A phenylalanine near the C-terminus of the target, a DUF4268 domain-containing protein from Flavobacteriales, lies in a helical patch of nonpolar residues bordered by acidic ones. A 92-residue minibinder is modelled against this patch. All structures and outcomes here come from prediction, and none has been measured in the laboratory.

Target sequence: MFSKKENKEIRVLFYTSFGRYMSNQRSSNGEKIKWLNYPTKIKEIHFKLHCDKKYASIFIDIQHKDEDIRKLYFDQFKELKKPFIQYVGASWSWEKEYKNEIGFNYSRIIRKINDVSIYDQNSWSKIFEFYKSNLLKLEEFWMNFNEVFKQLES

Starting binder sequence: DDDDDDDDDDDKKTLKRLKRILKKMKKIHASIKKLVAKFPKKIAKKKKSKDGDKEELKSLKILVDFLEEAMADQQRRIKKLEELIKKYEKNQ

Predicted starting complex, target first:
Amino acid sequence: MFSKKENKEIRVLFYTSFGRYMSNQRSSNGEKIKWLNYPTKIKEIHFKLHCDKKYASIFIDIQHKDEDIRKLYFDQFKELKKPFIQYVGASWSWEKEYKNEIGFNYSRIIRKINDVSIYDQNSWSKIFEFYKSNLLKLEEFWMNFNEVFKQLES
Amino acid sequence: DDDDDDDDDDDKKTLKRLKRILKKMKKIHASIKKLVAKFPKKIAKKKKSKDGDKEELKSLKILVDFLEEAMADQQRRIKKLEELIKKYEKNQ
């Protein structure tokens, strides 16, 4: 439906608008942070946002090339699942094995909201509140528990 | 490079990887233990406050219970990994 140029322009507008939506939002300890590119301080762990024509999602992406290390990090999240639910919520899918086109396995913990679209600007406020609510909760979890994951780094 | 170590090299690589994972799991256990010790101090502090949130205090106590469960599960996983390492060493 949309040209490559139009698609790029819509994505730029979408993420720029979300950045503005979050501009006055501070971390749980009062610091300014980049919500679109959240600094987990763990090299292979990323908090990511995605939106397409059918849904929006937020996910923790675990990308270690060494499968044993990746599974160790995922299992560490699983051990903290009850604290995770307490801080963030129960409506997340926990995917230990997630293969890409080249055969690399990822792990991810993902939450989706349906019936929204990056191409439907009327749905953007719903998407932004979904992202904001989950990012704030995820940040609070991370601030309390990131030390456990940092110990796996060495 | 010579291939005379290839058969032993795969088993030795696996054994080294498992030992590395075991070391990291023991570090995780120590980190959770620190977290468990940290939250009782927070609970004691909230009890002394007249305006201490009853909901926050309850939430912290539940969190400590969850962390103690995580420690027990971690111990079980460490024991399983130690047995696996023993099995690999025995097959050498």

That phenylalanine, F145, meets L35 from the binder's first helix and L63 and L67 from its second. The first helix also covers the target's L72, V148 and L152, while the second runs past its E79, P83 and Q86. Every mutation below is made in the binder, on the best design so far.

Consider first S59F, in the second helix, which is predicted to help binding. Serine offers only a backbone hydrogen bond to the target's Q86. Phenylalanine keeps that bond and lays its ring against Q86 and Y87, probably burying more surface, although the binder's M25 loses touch with the target's L72. The mutation is carried forward.

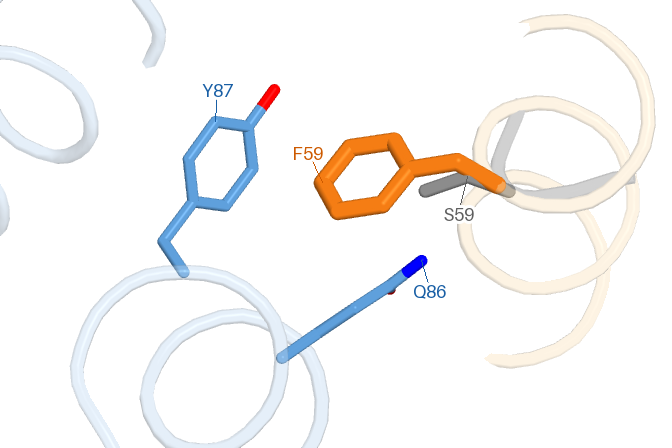
S59F beside the target's Q86 and Y87, with the old side chain gray, the new one orange and target residues blue. Dashes in these pictures mark polar contacts in a single prediction; the description keeps to bonds found in a majority of the models.

The D73K variant is modelled as a much worse binder than the best design so far. The aspartate rests against the target's E79 despite their like charges. Lysine might be expected to pair with E79 but scarcely reaches it, and the binder's Q74 loses its hydrogen bond to the target's Q76. D73 stays.

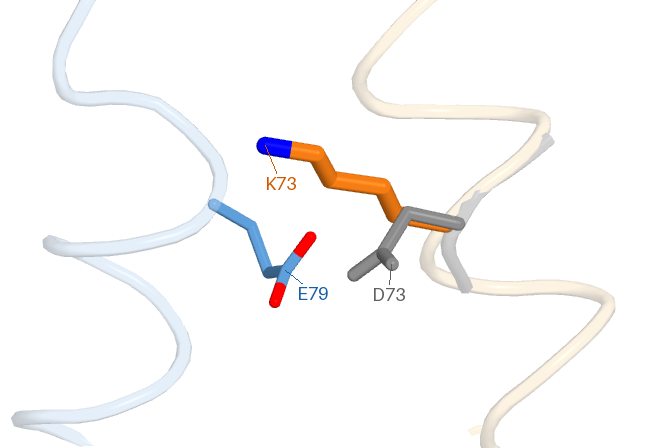
D73K and the target's E79.

For I28L with K47E, the predicted effect is favorable. Leucine keeps the isoleucine's contacts with the target's Q76 and L152 and adds L72. The binder's S31 and L35 gain contacts with the target's V148, while its K24 loses a hydrogen bond. Position 47 has no lasting contact either way, so leucine is the likelier cause, though it is not tested alone. Both are kept.

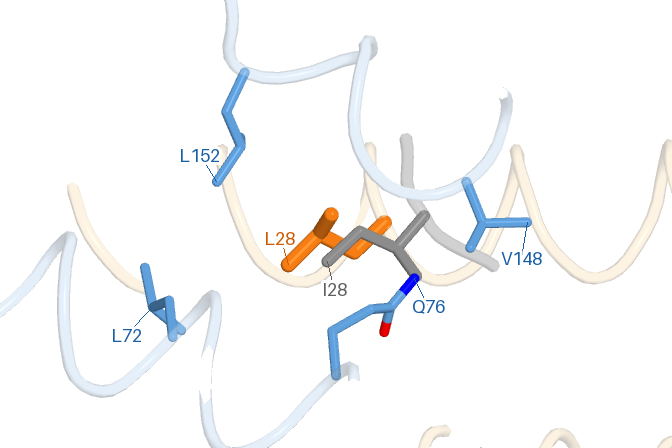
I28L among the target's L72, Q76, V148 and L152.

Together, L28Q and F66W make predicted binding far weaker. The complex cannot be placed with confidence, so its contacts are unknown. A polar amide may suit the target's L72 and L152 poorly, or tryptophan may crowd its K82, P83 and Q86. Neither is adopted.

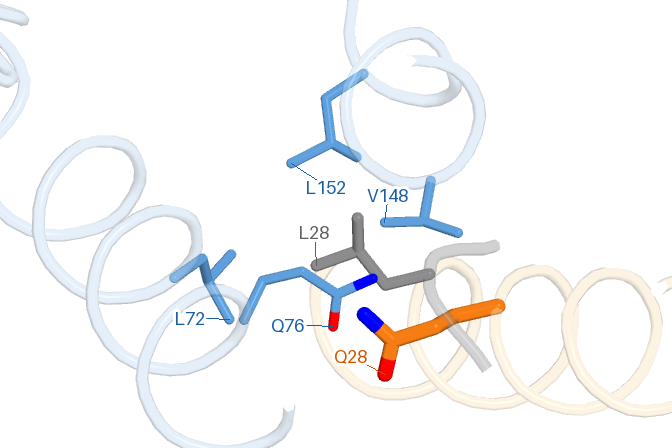
L28Q, overlaid on the earlier design's pose, with the target's L72, Q76, V148 and L152.

The next design introduces K27Q and R77N, and computed binding declines sharply. Glutamine settles against the target's L152, which lysine only grazed, but the short, neutral asparagine gives up arginine's salt bridge to the target's E79. Contacts with the target's V148 also thin out. The lost bridge is a plausible but unisolated cause, and both mutations are dropped.

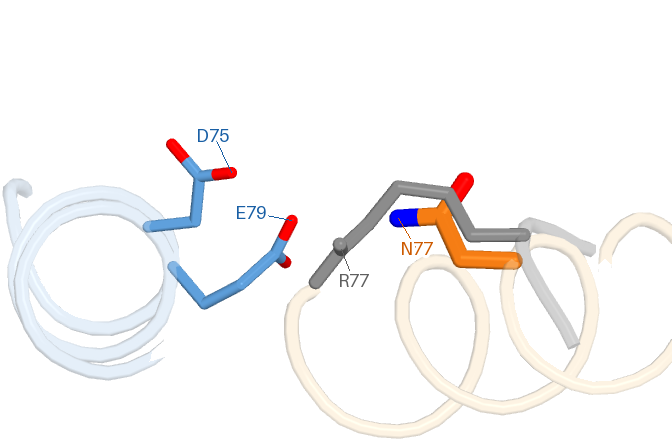
R77N near the target's D75 and E79.

Now take K24L with F66Y, a pair predicted to help binding. Leucine lets go of the target's I69 but stays on L72 and L152, where an uncharged side chain may be more at home. Tyrosine covers the target's K82, P83 and Q86 as phenylalanine did, and the binder's S31 gains a hydrogen bond to the target's Q76. The credit cannot be divided, and both are carried forward.

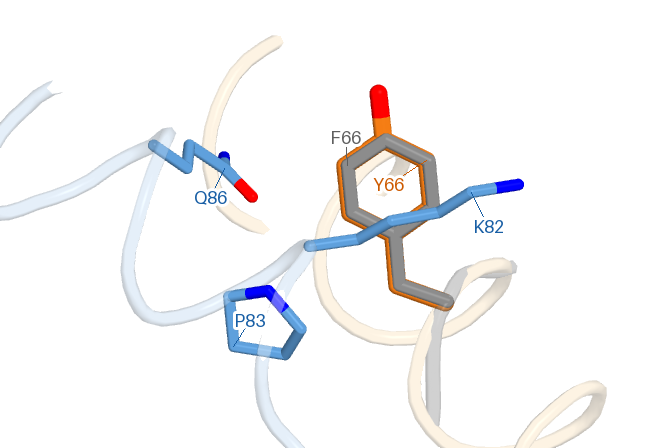
F66Y against the target's K82, P83 and Q86.

In the model, L35Y looks worse than the best design so far. Tyrosine retains leucine's contacts with the target's F145, E147 and V148 and adds a hydrogen bond to its N144 backbone. On the other helix, however, the binder's F59 loses its bond to the target's Q86. The bulky ring may shift how the binder sits, and leucine is retained.

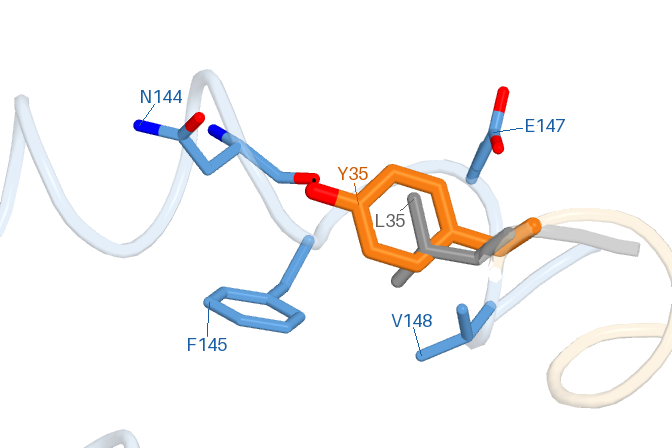
L35Y with the target's N144, F145, E147 and V148.

The computed effect of K27L is neutral. Lysine brushes the target's Q151 and L152, whereas leucine rests on L152, apparently too near the rim of the interface to matter. It is not adopted.

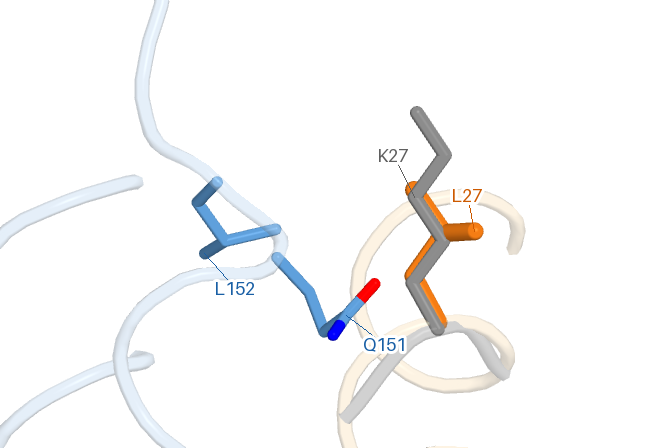
K27L beside the target's Q151 and L152.

I32S with Q74N makes predicted binding much weaker, and no reliable arrangement of the complex emerges. The isoleucine had filled space among the target's Q76, L80 and V148, while the glutamine bonded to Q76 and leaned on E79. Shortening either could undo that fit, so both are discarded.

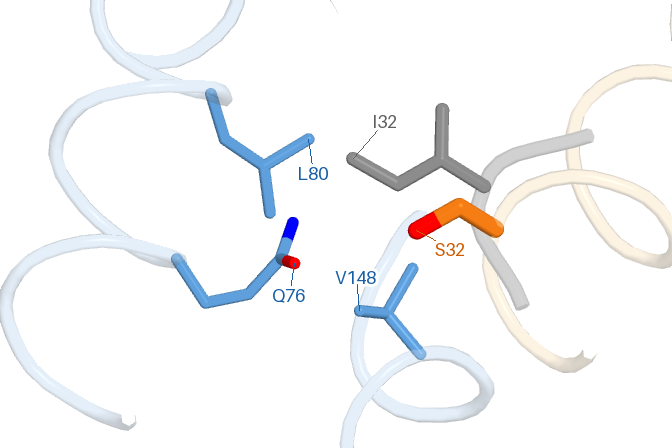
I32S facing the target's Q76, L80 and V148.

Changing two leucines, through L35F and L63Y, brings a steep predicted decline. Both rings keep their predecessors' partners, including the target's F145, and some contacts appear elsewhere. Yet the binder's S31 loses its bond to the target's Q76, and its F59 slips from Y87 and loses its bond to Q86. As with L35Y, extra bulk around F145 may displace the binder. Both leucines stay.

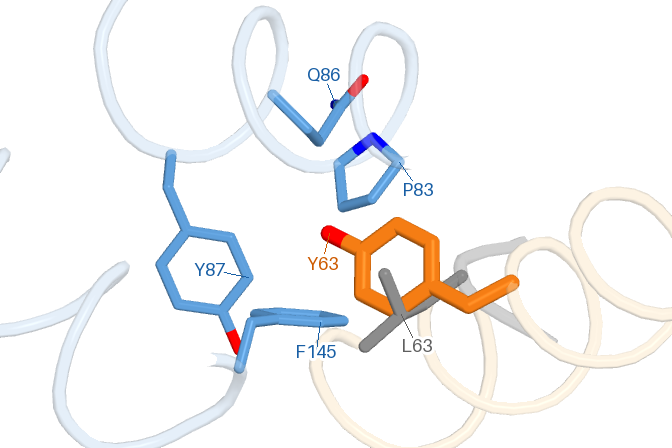
L63Y with the target's P83, Q86, Y87 and F145.

Consider next I62V with Q74R, which is predicted to hurt binding badly. Valine, like isoleucine, hardly meets the target. Arginine preserves glutamine's contacts and adds a salt bridge to the target's E79, but the binder's F59, L63 and Y66 each lose a contact with the target's Q86 or Y87. A gain at one end of the helix may be paid for at the other, and the pair is rejected.

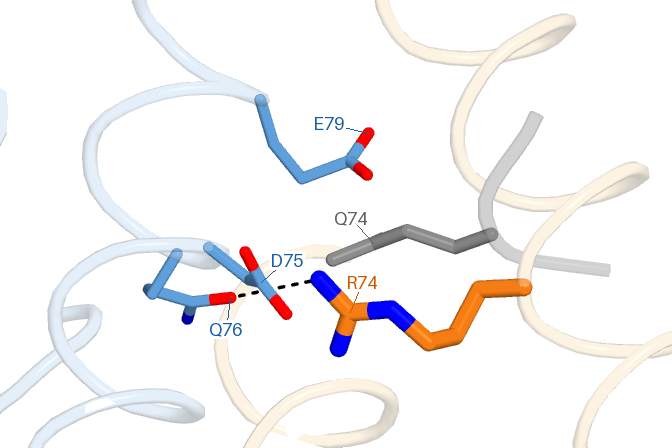
Q74R near the target's D75, Q76 and E79.

The D73S variant is predicted to bind neither better nor worse than the best design so far. Serine replaces the like-charge approach to the target's E79 with a hydrogen bond, which suggests that the repulsion costs little. D73 remains.

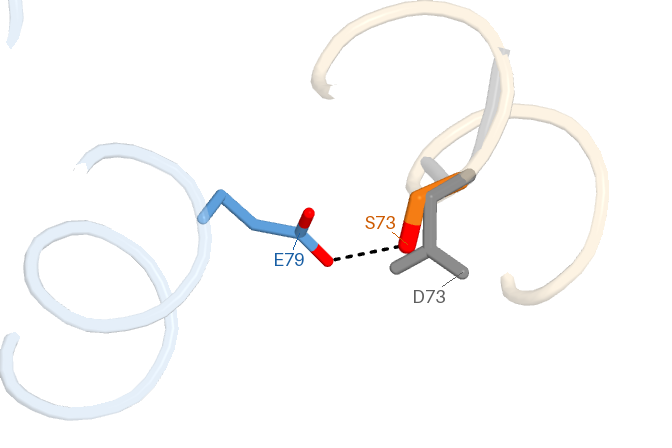
D73S and the target's E79.

For L24I with I62N, the modelled effect is neutral. Isoleucine adds the target's I69 to leucine's L72 and L152, and asparagine stays at the fringe of Q86. Gains along the binder's first helix may offset contacts lost by its L63 and Y66. Neither mutation is kept.

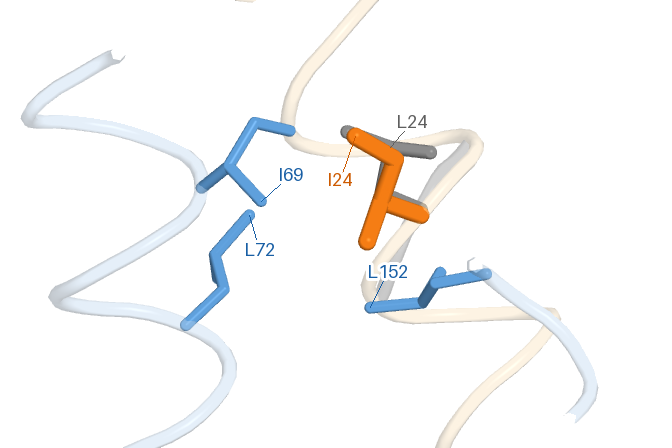
L24I with the target's I69, L72 and L152.

I62P makes predicted binding weaker. The slight contact with the target's Q86 disappears, and the binder's neighboring F59, L63 and Y66 lose contacts with the target's Q86 or Y87, despite gains elsewhere. Proline lacks the backbone NH that a helix needs and probably distorts this stretch. It is set aside.

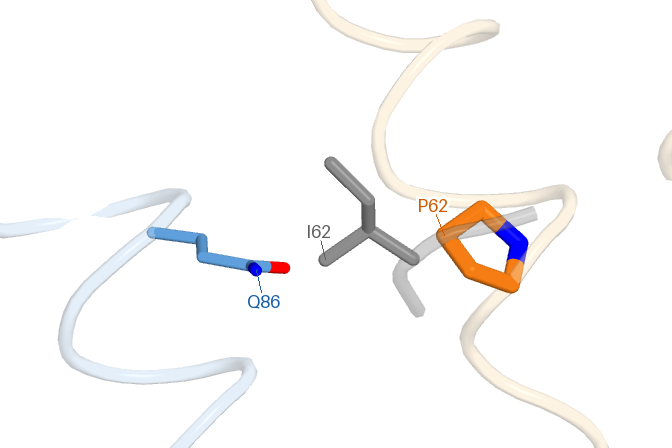
I62P near the target's Q86.

A loop of the binder receives S49A, with essentially no change in computed binding. Neither residue holds a contact with the target, and serine stays.

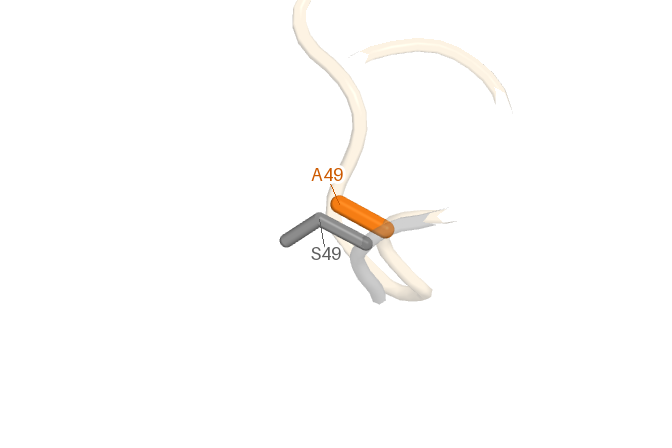
S49A, with no target residue close enough to draw.

Take K38R with I62L, which is predicted to leave binding about the same. Arginine maintains lysine's salt bridge to the target's E147, and leucine moves closer against Q86. The binder's F59 loses its backbone bond to Q86, so that loss need not be costly. Neither mutation is adopted.

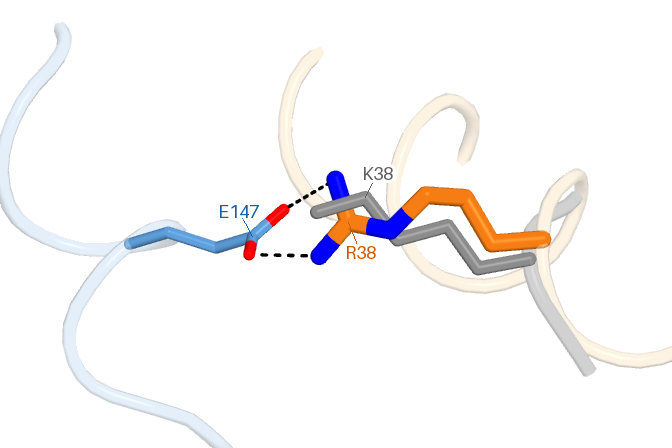
K38R and the target's E147.

The variant carrying K27L and S31A is modelled as level with the best design so far. Leucine only skims the target's Q151 and L152. Alanine gives up serine's hydrogen bonds to the target's Q76 and V148 but still sits against V148 and Q151. Since K27L alone is neutral, those bonds appear dispensable. The pair is not kept.

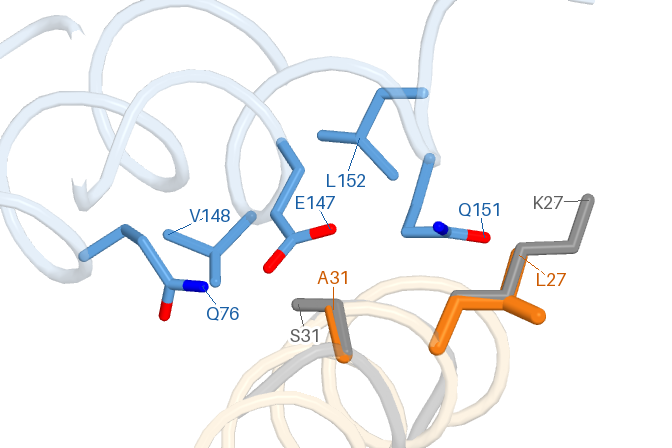
S31A and K27L with the target's Q76, E147, V148, Q151 and L152.

For D73L, the predicted effect is unfavorable. Leucine makes no stable contact where aspartate touched the target's E79, and the binder's S31 loses its bond to the target's Q76. Alongside the lysine and serine results, this suggests that position 73 suits a short polar side chain. D73 is retained.

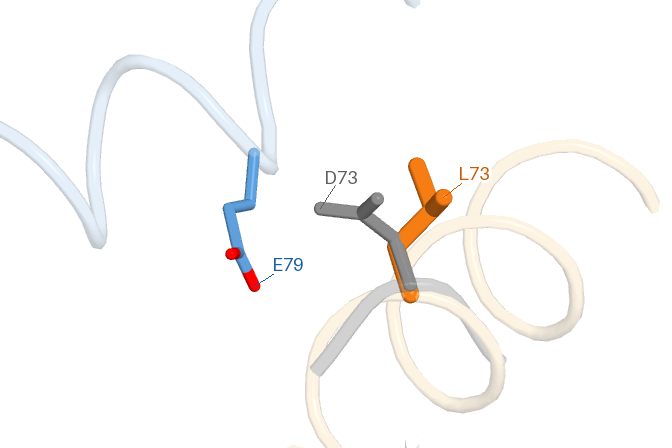
D73L and the target's E79.

The best design overall carries K24L, I28L, K47E, S59F and F66Y. It is predicted to bind far better than the starting design, through a confidently modelled interface.

Final binder sequence: DDDDDDDDDDDKKTLKRLKRILKLMKKLHASIKKLVAKFPKKIAKKEKSKDGDKEELKFLKILVDYLEEAMADQQRRIKKLEELIKKYEKNQ

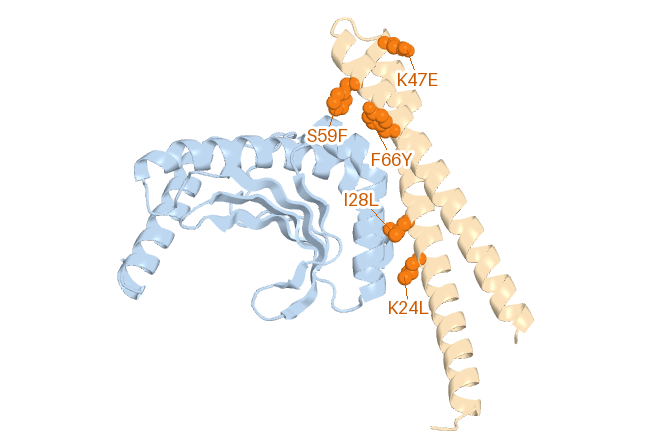
The final complex, with the target pale blue, the binder pale orange and side chains that differ from the start as orange spheres.

Against this target, the predictions favor aliphatic side chains at binder positions 24, 28 and 32, covering the target's L72, L80, V148 and L152, and leucines at 35, 63 and 67 around its F145. Aromatic rings suit binder position 59, the only gain shown by a single mutation, and position 66, over the target's P83 to Y87 stretch and neighboring K82. At the edges, the binder's R17, R20, K38, E69 and R77 pair with the target's D68, D66, E147, K82 and E79, respectively, though none of these bridges is tested alone. Binder position 73 favors aspartate or serine, 74 does best as glutamine, 31 accepts serine or alanine, and 27 and 49 tolerate the single changes tried.

The predictions argue against tyrosine at binder position 35, proline at 62, and lysine or leucine at 73. On the less certain evidence of paired mutations, they also discourage polar residues at 28 and 32, larger side chains at 63, tryptophan at 66 and removal of R77. A new local contact is no guarantee of improvement, and the favored designs keep both helices seated together.